# Substitutions in a minibinder against a Halobacillus LuxR family regulator

The starting design is an 88-residue minibinder that lays a strand and two helices against a LuxR family transcriptional regulator from Halobacillus.

Target sequence: MDFVQSFTFSEEELQDLIYAIETTLGEQDFGASYERSVRLEETLRLLRIHSQKHDQEKTRKKELLSHREREIFNLLMSGKSNDEIASSTHISEQTVKSHLKNIYSKLNVKNKVELILTYYVPQT

Starting binder: NSSDGDKYEFEVSFKSKEEAELLEEIAKETVKKVLKKAKEKDDEDDDDDFLDLLRKAIFYIFTKFPDLSPLKYIILFKLMMDIIKEQQ

All structures and binding effects described here are computational estimates that would have to be confirmed by experiment.

Binder Y8, F10, V12 and F14 pair with a target strand through backbone hydrogen bonds to target F9, F7, Q5 and F3, respectively. Binder helix 2 crosses a surface that includes target A20, T24, F30 and L40. Helix 3 covers target F7, F9, L17 and L46, and its K78 and K85 form salt bridges with target E13. Each mutant is compared with the parent, the best design so far.

## 1. L71M

L71M leaves predicted binding about the same and is not kept. In helix 3, methionine rests against target L46 just as leucine does, suggesting that either hydrophobic side chain serves this contact.

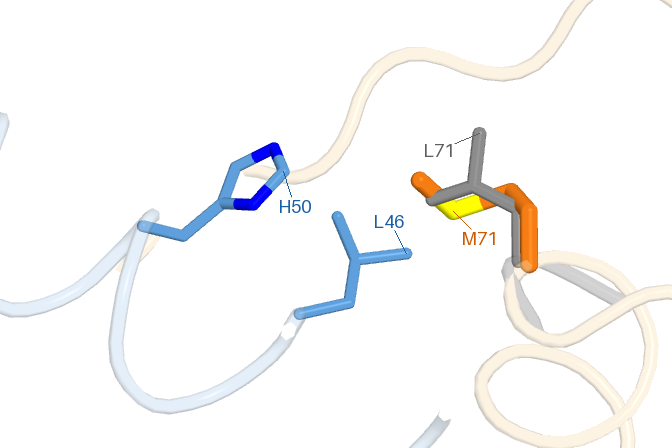
L71M beside target L46 and H50, with the old side chain gray, the new one orange and target residues blue. Only one of the repeated predictions is pictured each time, with dashes for its possible hydrogen bonds; the discussion ignores those that don't recur across predictions.

## 2. F59L+F62K+F77L

F59L+F62K+F77L is predicted to weaken binding and is discarded. In helix 2, L59 keeps target T24 but gives up E27, D29 and F30, while K62 keeps target L40 but loses F30 and R39. In helix 3, L77 no longer reaches target I21. Each substitution removes an aromatic ring and some contact, so none can be singled out.

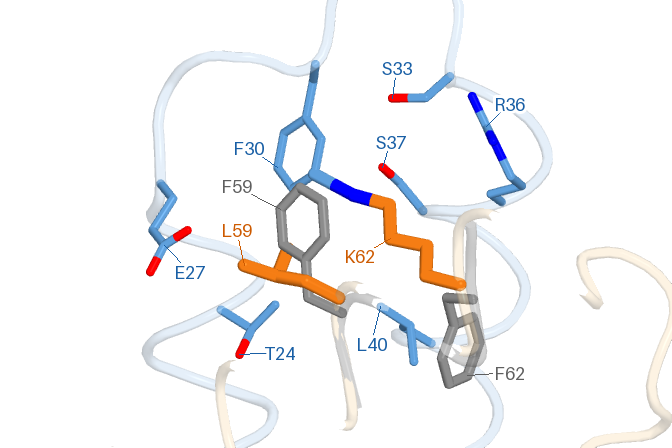
F62K and F59L among target T24, E27, F30, R36 and L40.

## 3. F62V

With F62V, computed binding goes up, and this mutant becomes the parent. The helix 2 valine retains target F30 and trades R39 and L40 for R36. Meanwhile, binder Y73 picks up target R39, and binder F77 reaches target L40. A compact hydrophobic residue here may let nearby side chains settle against the target.

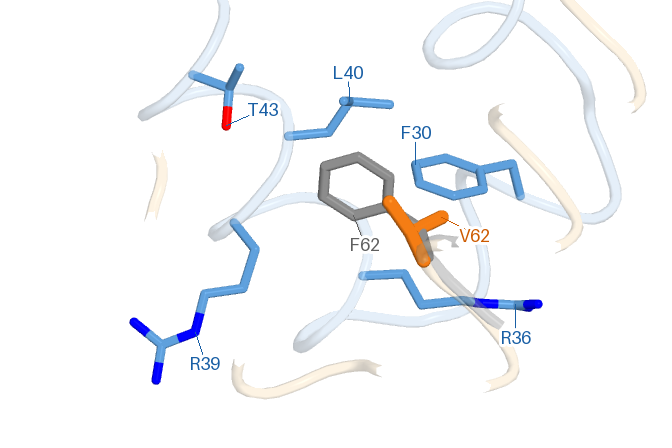
F62V with target F30, R36, R39, L40 and T43.

## 4. S13P+F14L+I75F

The S13P+F14L+I75F mutant is predicted to bind better and replaces the parent. On the strand, P13 loses serine's hydrogen bond to target D2. Binder L14 remains paired with target F3 but leaves Q5. In helix 3, F75 spans target Q5 and F7, where isoleucine meets only F7, and binder F10 and V12 gain contact with that same pair. Closer packing over the target strand may explain the gain, although the substitutions are not tested separately.

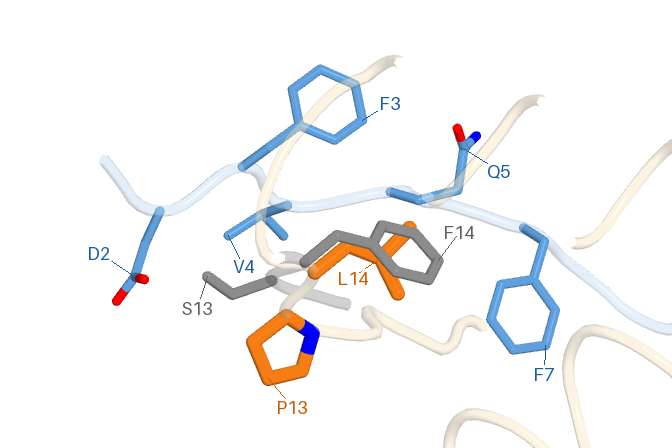
F14L and S13P alongside target D2, F3, V4, Q5 and F7.

## 5. V12I+F75L+K85P

V12I+F75L+K85P is inferior by the score, so the parent stays. Strand residue I12 keeps its backbone bond to target Q5 but no longer nestles against it, while binder L75 still meets target Q5 and F7. P85 removes a salt bridge to target E13 and could disturb the end of helix 3, since proline lacks a backbone NH. The individual costs are unresolved.

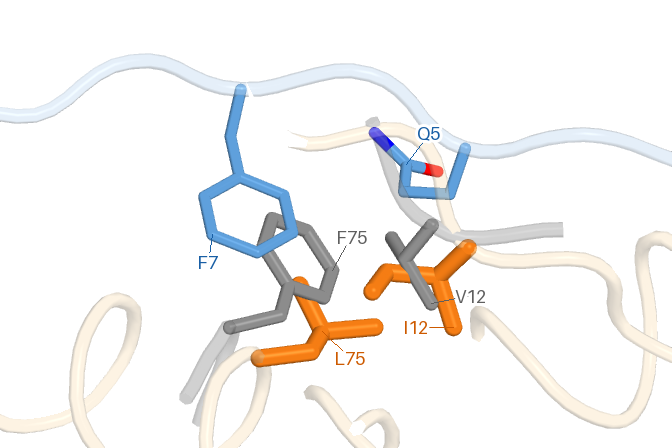
V12I and F75L next to target Q5 and F7.

## 6. R55S

Computed binding holds steady with R55S, which is not adopted. The helix 2 arginine lies along target T23 and T24 and forms a salt bridge with E27. Serine instead hydrogen-bonds to target T24. The salt bridge appears dispensable, at least when another polar contact replaces it.

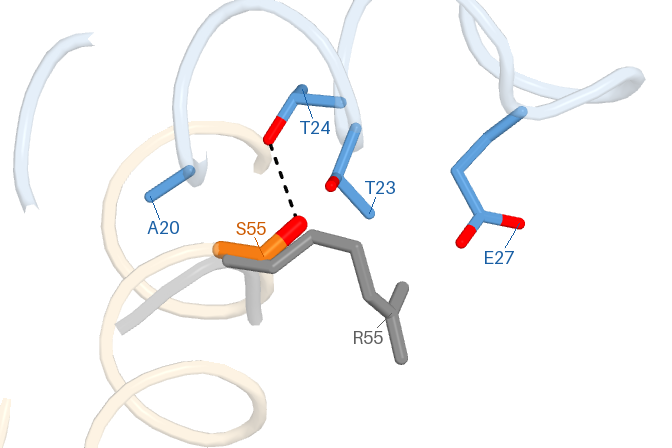
R55S near target A20, T23, T24 and E27.

## 7. Y8F+P13G+K78Y

Y8F+P13G+K78Y is predicted to bind about as well as the parent, which is retained. Strand residue F8 loses the hydroxyl's bond to target D55 but preserves the backbone pairing and ring contacts. Binder position 13 remains peripheral. In helix 3, Y78 still covers target F7 and F9 without lysine's salt bridge to E13. Packing may matter more than polar bonds at binder positions 8 and 78.

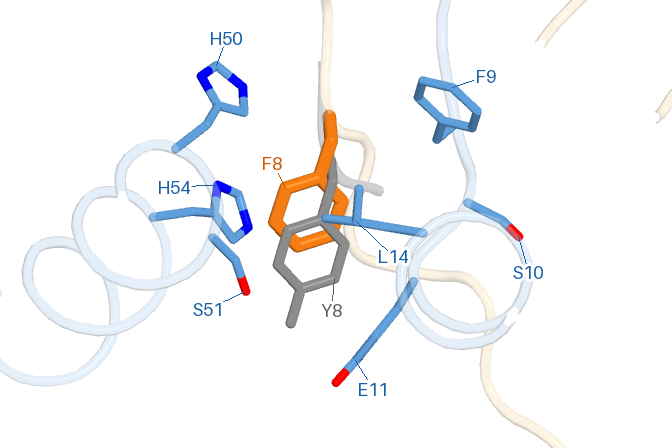
Y8F surrounded by target F9, S10, E11, L14, S51 and H54.

## 8. G5I

G5I makes no appreciable difference by the score and is left out. The glycine, in the binder's N-terminal loop, only grazes target L117 and T118. Isoleucine finds no lasting partner, so its added hydrophobic surface seems to go unused.

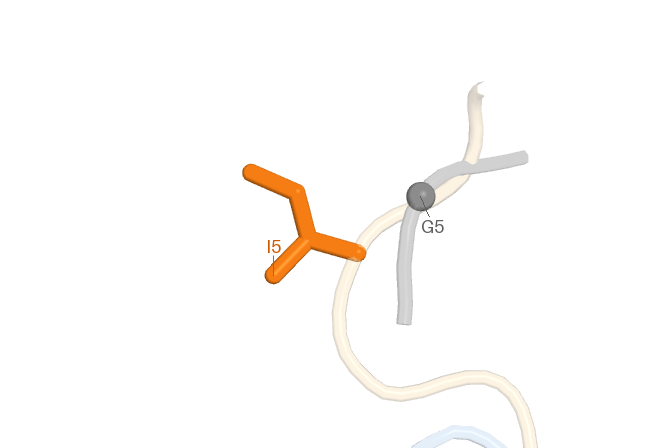
G5I, with the old binder overlaid on the new pose and no target residue near enough to draw.

## 9. S3I

Predicted binding is essentially unchanged by S3I, and the parent stands. Serine in the N-terminal loop brushes target E114, whereas isoleucine leans on target V113. A hydrophobic contact from this probably flexible segment appears to add little.

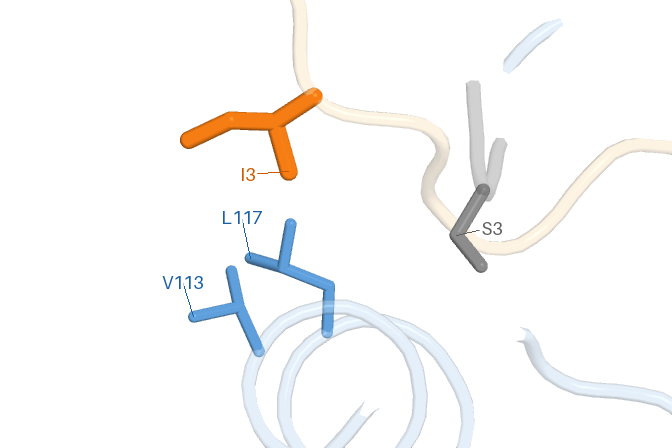
S3I near target V113 and L117, with the old binder superimposed on the new pose.

## 10. F10L

F10L is predicted to weaken binding and is rejected. Leucine preserves the strand's backbone pairing with target F7 and its contacts with F7, F9 and H50, but falls short of target L47. The larger ring probably fills this hydrophobic space between the target's strand and helix more completely.

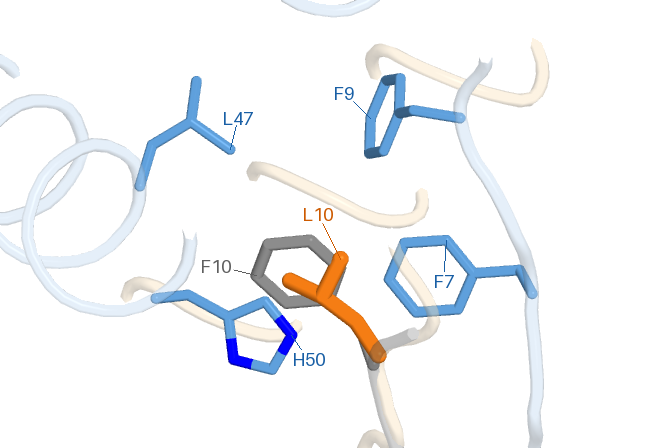
F10L against target F7, F9, L47 and H50.

## 11. E9K+R55K+F59L

Computed binding goes down with E9K+R55K+F59L, leaving the parent in place. Strand residue K9 stays against target T8 and adds a backbone hydrogen bond to target H50. In helix 2, K55 keeps the positive charge but loses the salt bridge to target E27, and L59 disengages from target T24, D29, F30 and R36. Given the tolerance of R55S, the missing ring at 59 is the likelier cause.

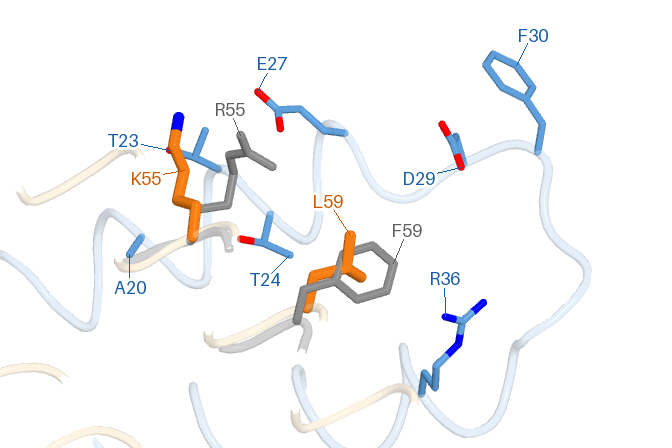
R55K and F59L facing target T23, T24, E27, D29, F30 and R36.

## 12. T63Y

The T63Y mutant is predicted to bind worse and is set aside. Threonine in helix 2 hydrogen-bonds to target R36, whereas tyrosine merely lies against it. The short side chain probably places its hydroxyl at a distance that the much longer tyrosine cannot match.

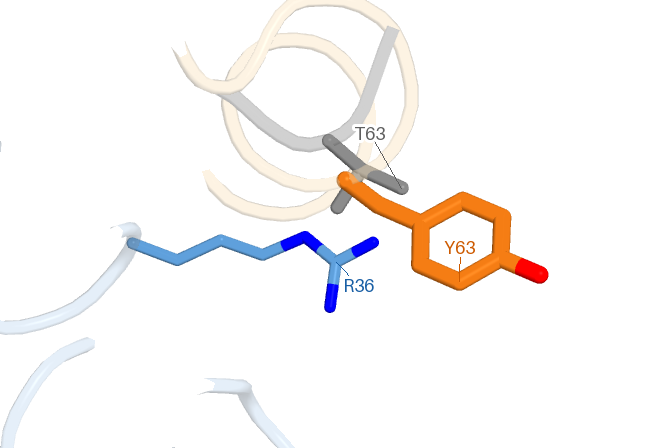
T63Y beside target R36.

## 13. Y8F+L14P+R55L

Y8F+L14P+R55L is predicted to weaken binding greatly and is dropped. Binder F8 keeps its ring contacts without the bond to target D55, and binder L55 loses target T24 and E27. Binder P14 forfeits the backbone bond to target F3 and nearly all contact with it. Because Y8F and loss of the R55 salt bridge are tolerated in earlier mutants, disruption of strand pairing by proline is the most plausible cause.

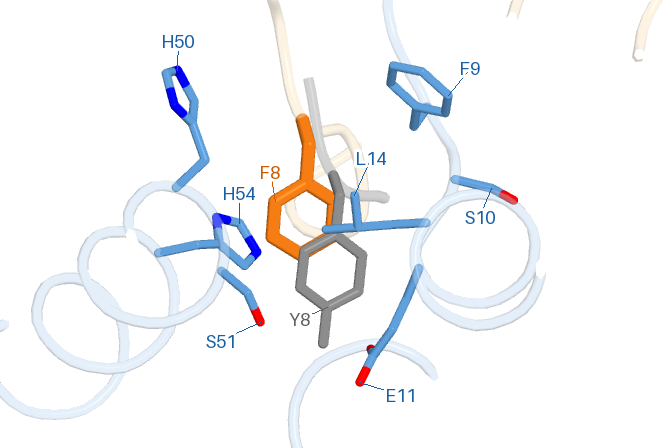
Y8F amid target F9, E11, L14, H50, S51 and H54.

## 14. K15A

K15A is level with the parent by the score and is not carried forward. In the loop after the strand, both lysine and alanine only skim target M1 and F3, suggesting that the long, charged side chain contributes little.

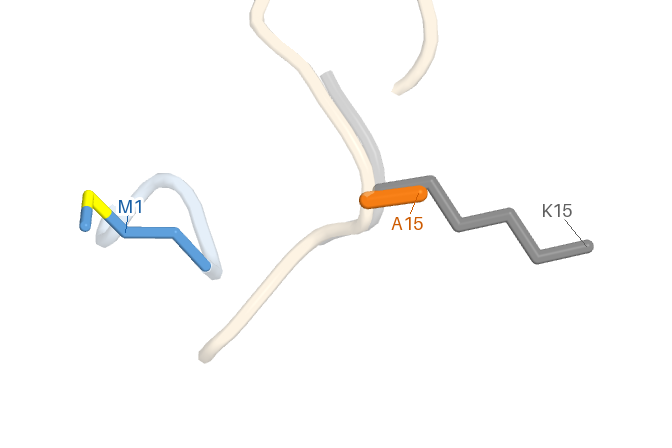
K15A near target M1.

## 15. S3L+F10E+P13V

With S3L+F10E+P13V, computed binding goes down sharply, and the parent remains. Loop residue L3 stays marginal, and strand residue V13 gains contact with target D2. Binder E10 keeps its backbone pairing and hydrogen-bonds to target H50, but loses target F9 and L47. Burying a carboxylate where even leucine is unfavorable probably accounts for much of the decline, though it is not tested alone.

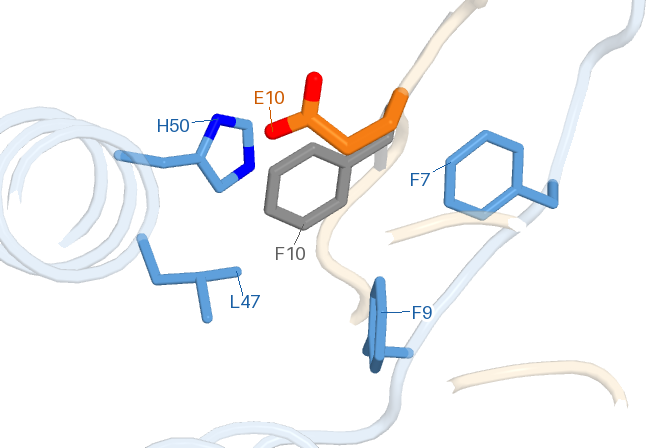
F10E among target F7, F9, L47 and H50.

## 16. K7E+F10L+F77L

K7E+F10L+F77L is far inferior by the score and is not retained. Loop position 7 has only glancing contact with target F9 and H54 with either charge. Binder L10 again misses target L47, and L77 in helix 3 keeps target L17 but loses I21 and L40. The decline exceeds that of F10L alone, plausibly because a second hydrophobic site is underfilled, although the charge reversal may contribute.

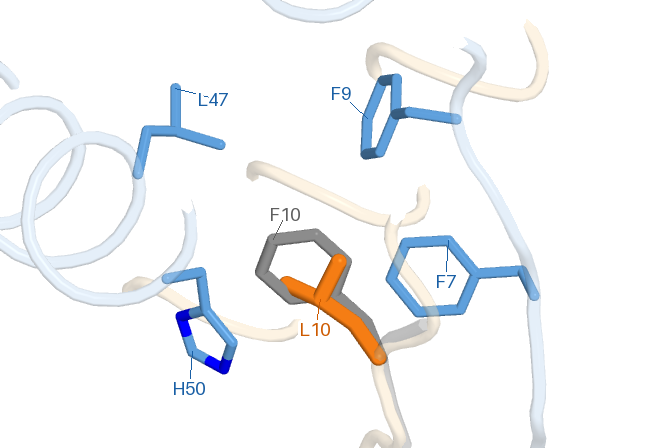
F10L with target F7, F9, L47 and H50.

## 17. E11N+D67S+P70F

E11N+D67S+P70F is predicted to bind worse, so the parent is kept. Strand residue N11 retains target V4 and adds a hydrogen bond to target S6. In helix 3, F70 presses against target R39 and E42, where proline has little contact. Loop residue S67, however, loses the salt bridge to target R39. That loss, or a backbone change on removing proline, may outweigh the added contacts.

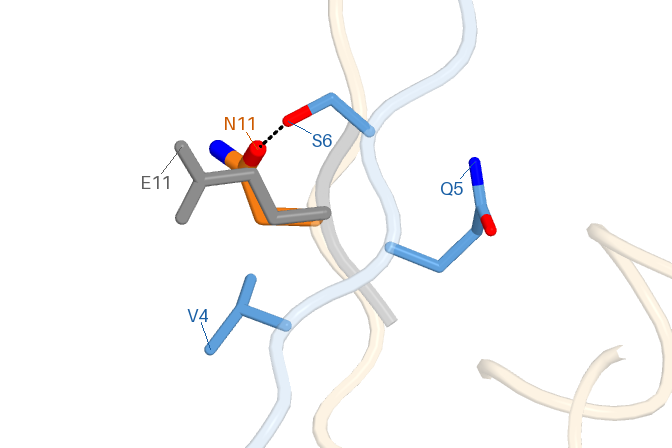
E11N alongside target V4, Q5 and S6.

## 18. F59L

F59L alone is predicted to weaken binding and is not adopted. The helix 2 phenylalanine spans target T24, D29, F30 and R36, while leucine holds only F30. This patch seems to need the broad ring, which supports a role for F59L in mutants 2 and 11.

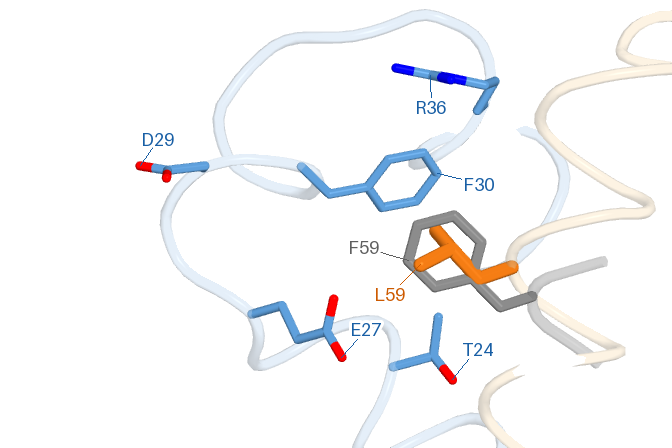
F59L opposite target T24, E27, D29, F30 and R36.

## The final design and what the target wants

The best design is mutant 4, which carries S13P+F14L+F62V+I75F and is predicted to bind far better than the starting design, with a confidently modelled interface.

Final binder: NSSDGDKYEFEVPLKSKEEAELLEEIAKETVKKVLKKAKEKDDEDDDDDFLDLLRKAIFYIVTKFPDLSPLKYIFLFKLMMDIIKEQQ

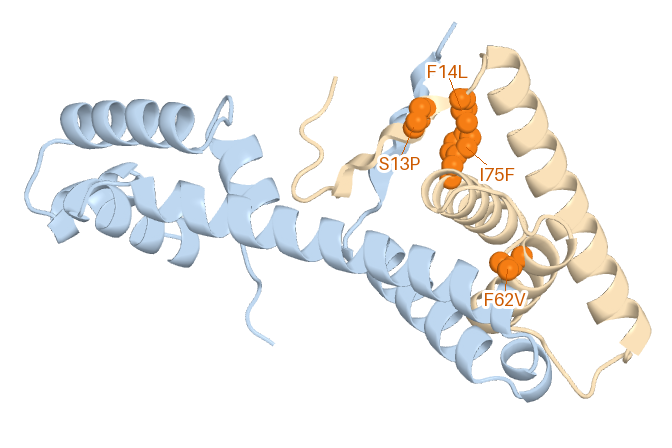
The final complex, with the target pale blue, the binder pale orange and side chains that differ from the start as orange spheres.

The predictions favor a binder strand paired with target F3 to F9, backed by helices that cover the adjoining hydrophobic surface. Single substitutions support phenylalanine over leucine at binder position 10, reaching target L47, and at 59, spanning target T24 and F30. They also favor compact valine at binder position 62 and hydrogen-bonding threonine at 63, both facing target R36. Combined substitutions give less direct support for binder F77 and F75, leucine at 14, and the salt bridges from binder D67 and K85 to target R39 and E13, respectively.

The predictions argue against shrinking the rings at binder positions 10, 59 and probably 77, or putting a bulky ring at 62 or 63. A negative charge at 10 and proline at 14 also look costly, although proline is accommodated at peripheral position 13. The single changes tried at binder positions 3, 5, 15, 55 and 71 leave computed binding about the same, suggesting more freedom at those sites.